User: The target is a bacterial DUF2185 domain-containing protein.

Target sequence: MEENKLIPFTDAPDTAVITCCHVTDDGAPVLYVSHDEDDGMWQFLCGGEHSEDEARIVSLRYIYELDHSVGLLKDMPCGSYAERESPAEEWIVNG

Starting nanobody, numbered sequentially: DVQLQASGGGSVQAGGSLRLSCVASQNISSFLSVGWYRQVPGSQRERVALIANDTILYAGSVEGRFTISRDNAKNSIYLQMNNLKPEDSAVYYCRAGGKRPYWGQGTQVTVSS

Backbone model:
Amino acid sequence: MEENKLIPFTDAPDTAVITCCHVTDDGAPVLYVSHDEDDGMWQFLCGGEHSEDEARIVSLRYIYELDHSVGLLKDMPCGSYAERESPAEEWIVNG
Amino acid sequence: DVQLQASGGGSVQAGGSLRLSCVASQNISSFLSVGWYRQVPGSQRERVALIANDTILYAGSVEGRFTISRDNAKNSIYLQMNNLKPEDSAVYYCRAGGKRPYWGQGTQVTVSS
């Protein structure tokens, strides 16, 4: 209950999401976010190309605590994605 | 460009087993995630199982009964389905994930009581 009030998403804070090791391990900014149409999975990626061993499953809270700017996308519907050129740029939502 | 060919569906009585296979046209190690989904006519497609790196997620309704695996050398993804129930009847689709998802054509699983 209290933990759900710490993130702006309606999804539970412990919701499993996909990210990449570049974000979790290497300090890369999140530059690509999708809210997948077929299963509602969120992906938070560095924007580059990825292979299987670069995938990570973390909590939604973990990503939000790494980068609060993803919270601007809390209302992005399933089937949409967002990109930005850098953390200094605004998100561009496509759907 | 990427093609996924699913197979192994069929008819089985409740309590039975089936093994689904999905062969990709390129190296499956190039995908961020791989998984199996299912759909009953008139319903939304549901995620059954997903592999991302060393992490596996299962739908609660199949946990303990289904096992997803992959064999990178054969570019193949598998779903071992044990103790099948009539509610498992669906078209099963394999999916390769990343920024751009790719889907197989599906294979029908029918479980009779």

Reply: Every structure and binding outcome here is computed, and none is measured.

User: What does S30E/G98L, in the nanobody's CDR1 and CDR3, do?

Reply: It comes out behind the starting design in the prediction. S30 only brushes target H50 and S51, while G98 makes a backbone hydrogen bond to target Q43. The variant cannot be placed reliably, so neither swap can be singled out.

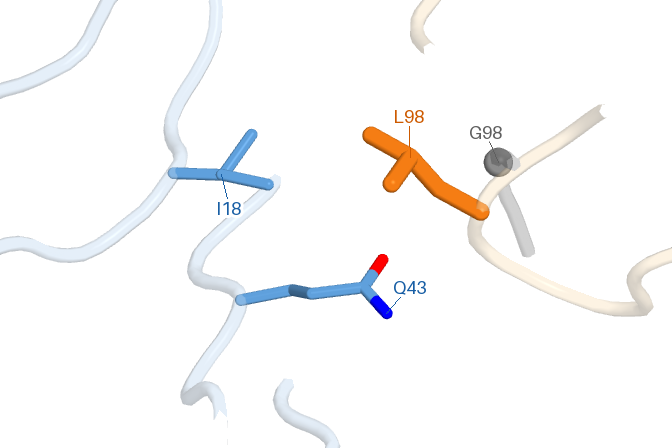
G98L near target I18 and Q43, with the old side chain gray, the new one orange and target residues blue. Dashes in these pictures mark polar contacts in a single prediction; the text follows the consensus of the predictions, so the two can differ.

User: And S29H/R95Y, in the same loops?

Reply: This is expected to hurt badly. S29 rests against target E52, with a hydrogen bond between their backbones, and R95 forms a salt bridge with target D36. Tyrosine lacks that positive charge, but the variant's position is too uncertain to confirm a cause.

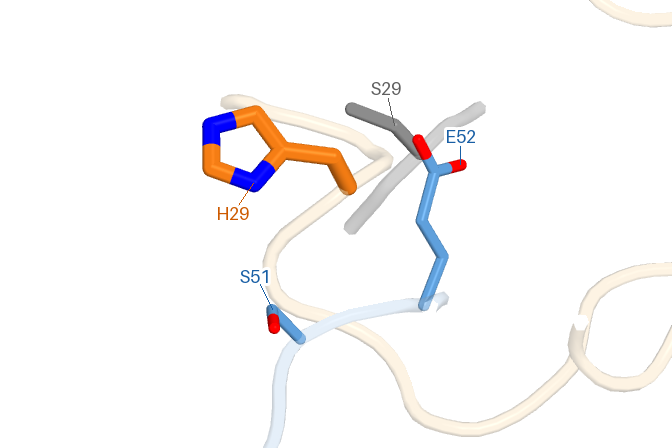
S29H near target S51 and E52.

User: What about S29N/L57T, which reaches into CDR2?

Reply: A much weaker binder is expected. The nanobody's L57 only skims target A16, M41 and I57, and S29 again gives way to something larger. No dependable binding arrangement emerges, so the start remains the reference.

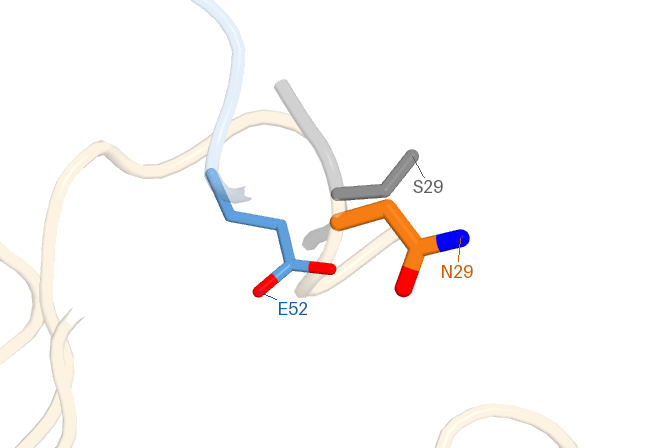
S29N beside target E52.

User: How does A52T, in CDR2, fare alone?

Reply: It falls behind in the prediction. Alanine sits against target I57, and threonine touches I18 as well. Despite the added contact, a branched, polar side chain may fit poorly between these hydrophobic strand residues.

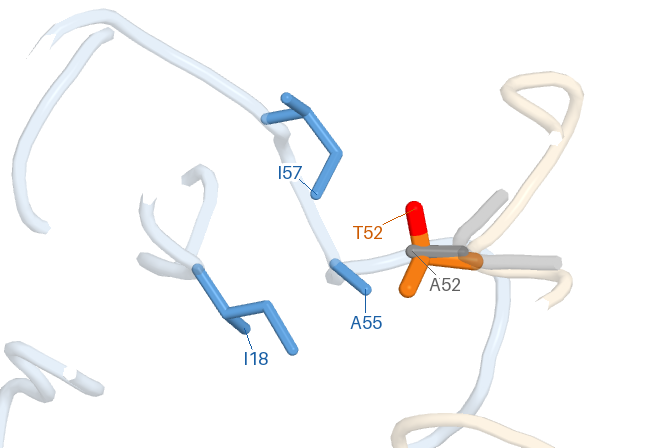
A52T among target I18, A55 and I57.

User: And L32M, in CDR1?

Reply: That is expected to help, and it becomes the reference. Leucine nestles against target I18, L45, H50 and A55, and methionine keeps these except for trading I18 for C20. Its flexible, unbranched chain may fit this largely hydrophobic patch better. The gain comes even though the nanobody's K99 loses its salt bridge to target E83.

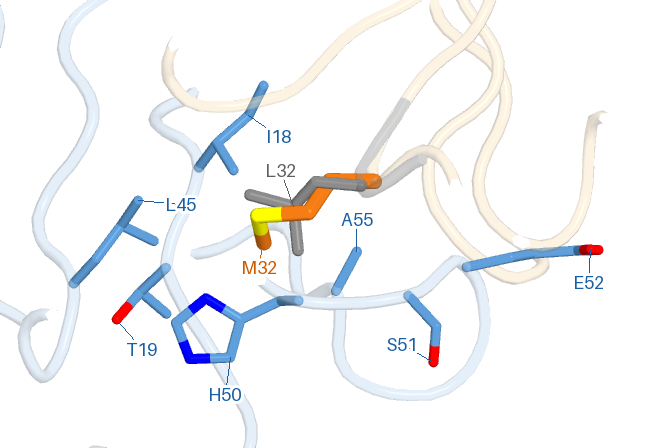
L32M among target I18, L45, H50 and A55.

User: What happens with F31D/R95N?

Reply: It comes out far behind in the prediction. In the reference, F31 hydrogen-bonds to target E52 backbone to backbone, and R95 bridges to target D36 and D38. Adding an acid and removing a base plausibly suits this acidic surface poorly, though the variant has no trustworthy placement.

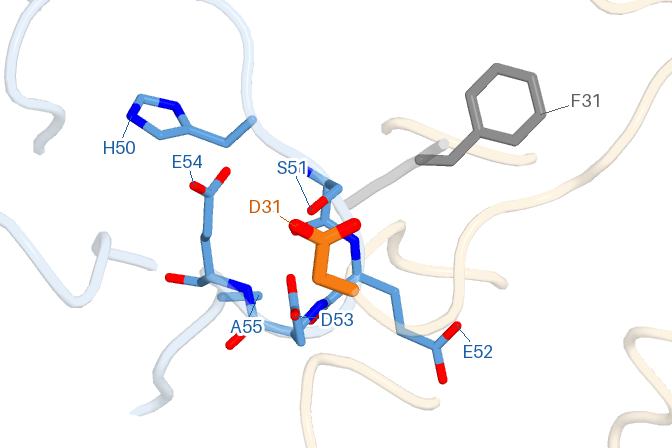
F31D near target H50, E52 and D53, with the variant laid onto the earlier design's pose.

User: And S30N/A52R?

Reply: The pair is expected to hurt greatly. S30 has only glancing contact with target H50 and S51, while A52 lies against target I57. Arginine may be too large where even threonine is unfavorable, but the modelled binding is uncertain and S30N could contribute.

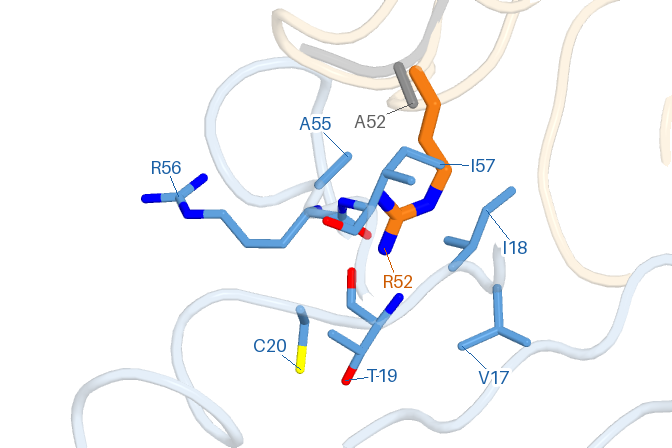
A52R near target I18, A55 and I57, with the variant laid onto the earlier design's pose.

User: What does K99R do in CDR3?

Reply: The prediction is essentially level, so the reference stays. Lysine lies against target Y32 and hydrogen-bonds to the backbone of target G47. Arginine keeps Y32 and replaces that bond with contact to target L45 and a salt bridge to E83. Elsewhere, the nanobody's R47 loses packing against target D39, and R95 loses its bridge to D38, perhaps offsetting the gains.

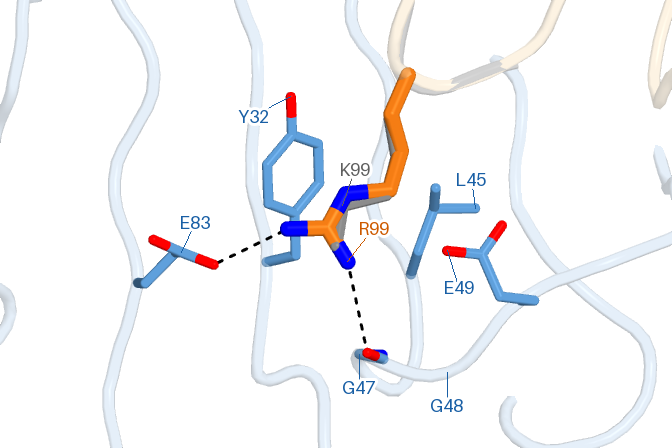
K99R near target Y32, L45, G47 and E83.

User: How about F31Y/G98S?

Reply: This is expected to be a stronger binder, and both swaps enter the reference. Y31 and S98 keep their predecessors' backbone hydrogen bonds to target E52 and Q43, respectively. K99 gains contact with target L45, while R95 loses its bridges to target D36 and D38. These shifts do not clearly explain the improvement.

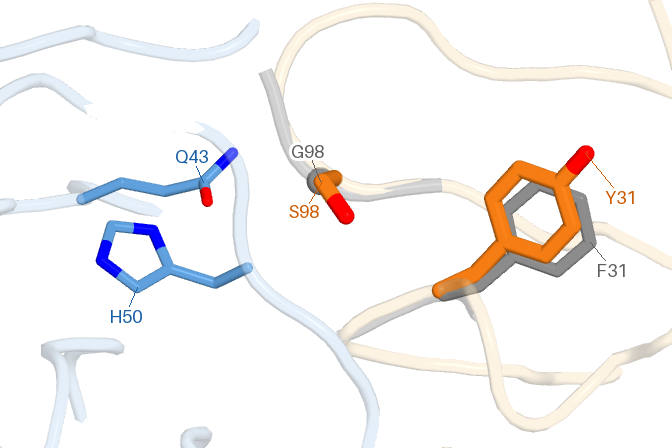
F31Y/G98S with target Q43 and H50.

User: And K99R on this reference?

Reply: It makes no real difference to the prediction, and K99 stays. Arginine holds on to target Y32 and bridges to E83, but gives up lysine's contact with L45 and its bond to the G47 backbone. That looks like an even trade.

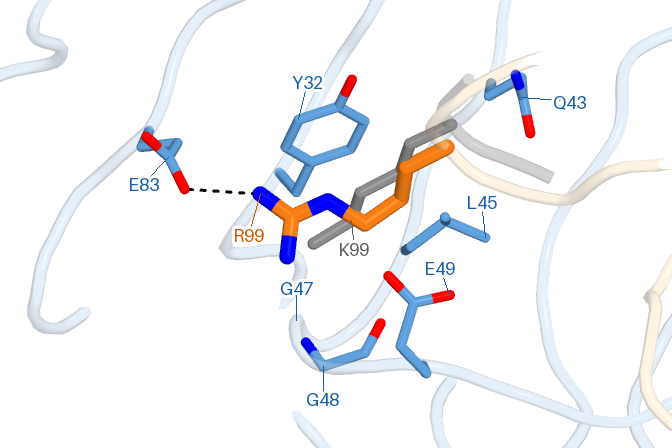
K99R with target Y32, L45, G47 and E83.

User: What about R95N/S98H, both in CDR3?

Reply: Expect a far weaker binder. R95 only grazes target D36 in this reference, and asparagine makes no lasting contact. Histidine presses against target I18, M41 and Q43 but lacks serine's backbone bond to Q43, and K99 lets go of target L45 and G47. Its bulk may displace the loop, although the swaps cannot be separated.

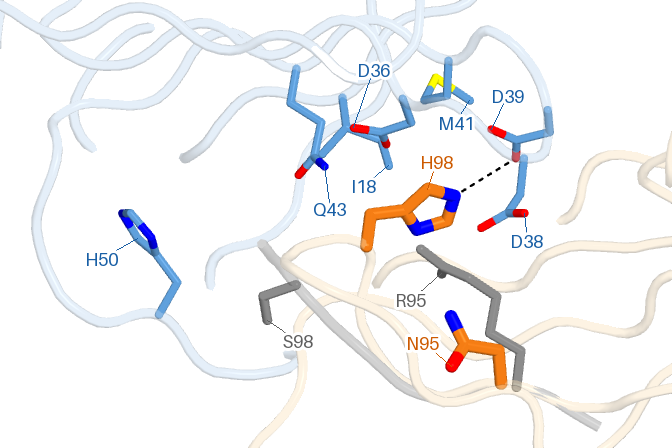
R95N/S98H near target I18, D36, M41 and Q43.

User: And S29A/R95Y?

Reply: In the prediction, it lands far behind. Alanine preserves serine's packing and backbone bond with target E52, whereas tyrosine finds no stable partner in place of arginine's light touch on target D36. Losing positive charge near the target's acids is a plausible cause, but this step does not isolate it.

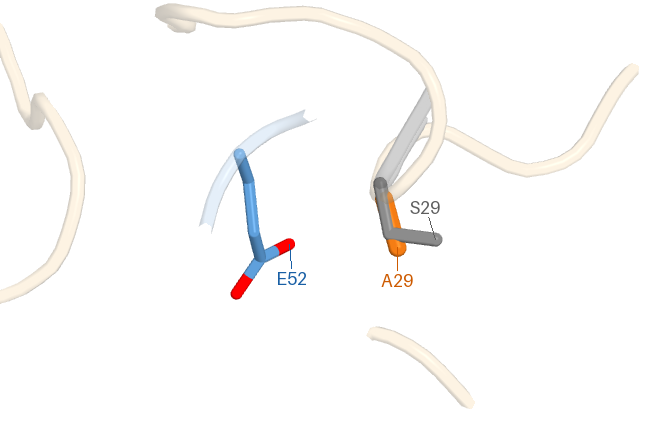
S29A beside target E52.

User: What does A52Y/L57R do to CDR2?

Reply: It is expected to hurt severely. The nanobody's A52 contacts target I57, and its L57 now leans on target A16. The variant cannot be positioned with confidence. A large ring and a charged chain may both be awkward against these nonpolar residues.

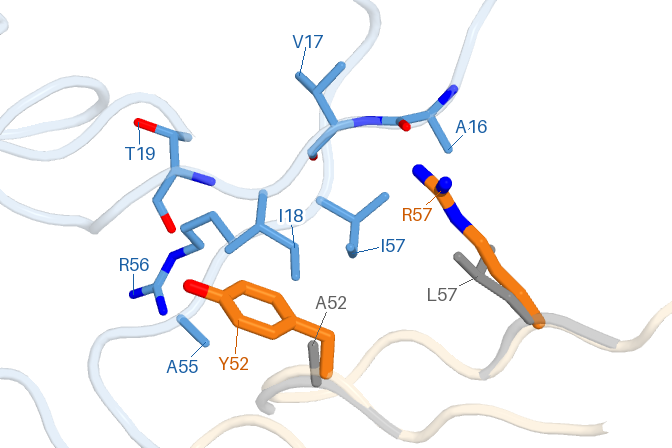
A52Y/L57R near target A16, I18 and I57, with the variant laid onto the earlier design's pose.

User: How does I28L/G97N, in CDR1 and CDR3, compare?

Reply: It comes out ahead in the prediction and takes over as the reference. Position 28 has no consistent target contact before or after. Neither does G97, but N97 lightly touches target D36 and Q43. R95 regains its bridges to target D36 and D38 and also packs against D38, while K99 releases target L45 and G47. CDR3 may settle closer to the acids, though neither swap earns sole credit.

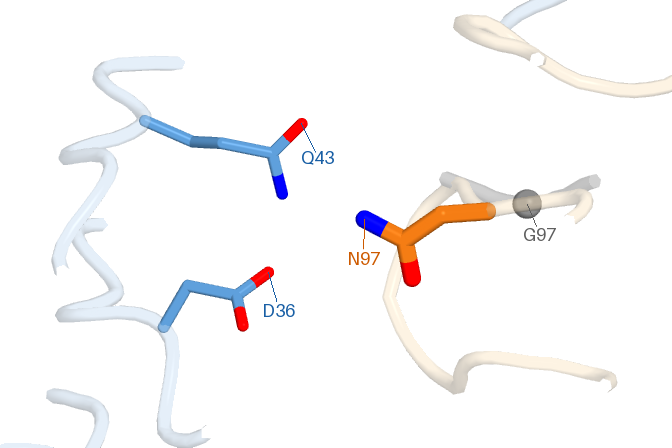
G97N near target D36 and Q43.

User: And Y31F/K99R?

Reply: Predicted binding is about unchanged, so the reference holds. Phenylalanine keeps tyrosine's backbone bond to target E52, and arginine keeps lysine's contact with target Y32 while bridging to E83. The tyrosine hydroxyl seems to matter little here.

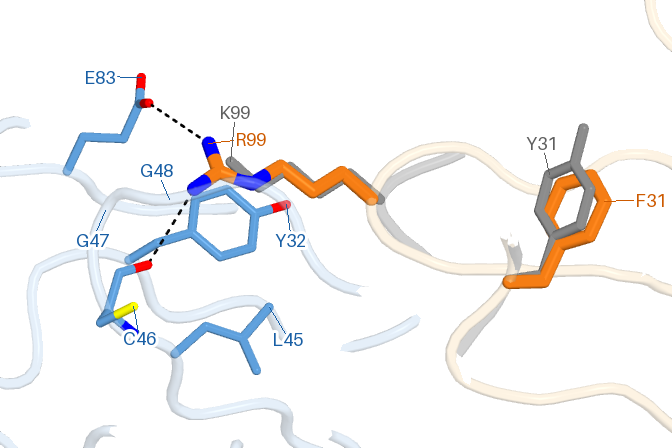
Y31F/K99R, with target Y32, L45 and E83 among the residues drawn.

User: What about K99R without Y31F?

Reply: Again the prediction hardly moves, and K99 is kept. Arginine stays against target Y32, adding a hydrogen bond to the G48 backbone and the bridge to E83. The contacts do not explain why these additions bring no benefit.

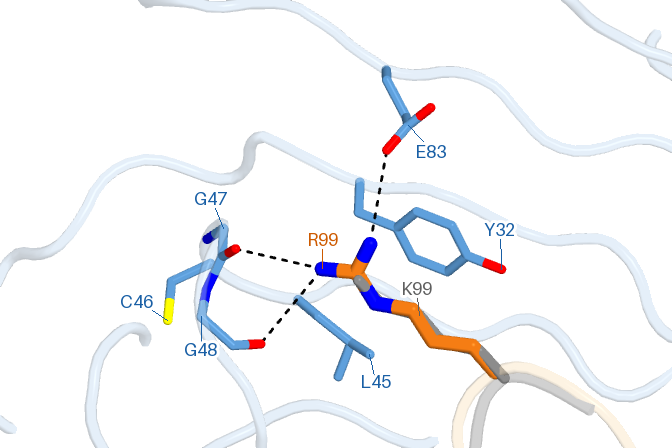
K99R near target Y32, G48 and E83.

User: Which design is best overall, and what does this target want?

Reply: The best carries I28L/F31Y/L32M/G97N/G98S. It is expected to be a much stronger binder than the start, and its interface is confidently modelled.

Final sequence: DVQLQASGGGSVQAGGSLRLSCVASQNLSSYMSVGWYRQVPGSQRERVALIANDTILYAGSVEGRFTISRDNAKNSIYLQMNNLKPEDSAVYYCRANSKRPYWGQGTQVTVSS

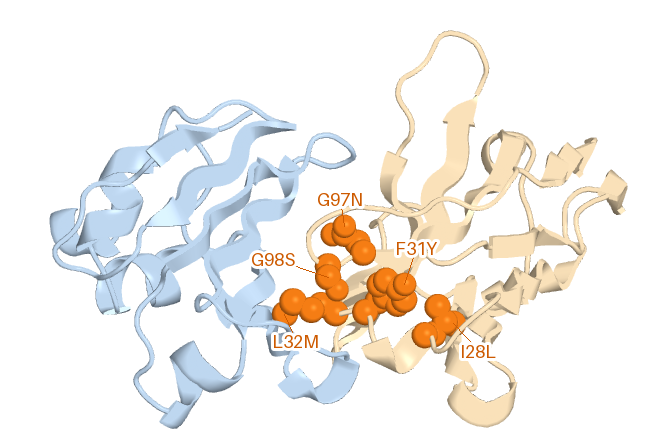
The whole final complex, with the target pale blue, the nanobody pale orange and side chains that differ from the start as orange spheres.

The predictions favor basic and hydrogen-bonding partners for the target's acids. Target E52 is held by the backbones of nanobody S29 and Y31 and by framework R70 and N72. Target D39 meets framework Y37 and R47, while target D36 and D38 pair with R95, and W103 rests against D38. In CDR2, N53 bonds to the backbone of target A55.

For packing, they favor methionine at nanobody position 32, against target L45, H50 and A55, and a small alanine at 52, which joins T55 against target I57. Nanobody L57 covers target A16. A small residue at 98 keeps the backbone bond to target Q43, with N97 alongside. Either aromatic tried at 31 serves, as does lysine or arginine at 99, against target Y32.

They argue against enlarging position 52 and, less directly, against replacing R95, adding bulk at 29 or 98, or putting acids in CDR1. Those latter warnings rest only on paired swaps.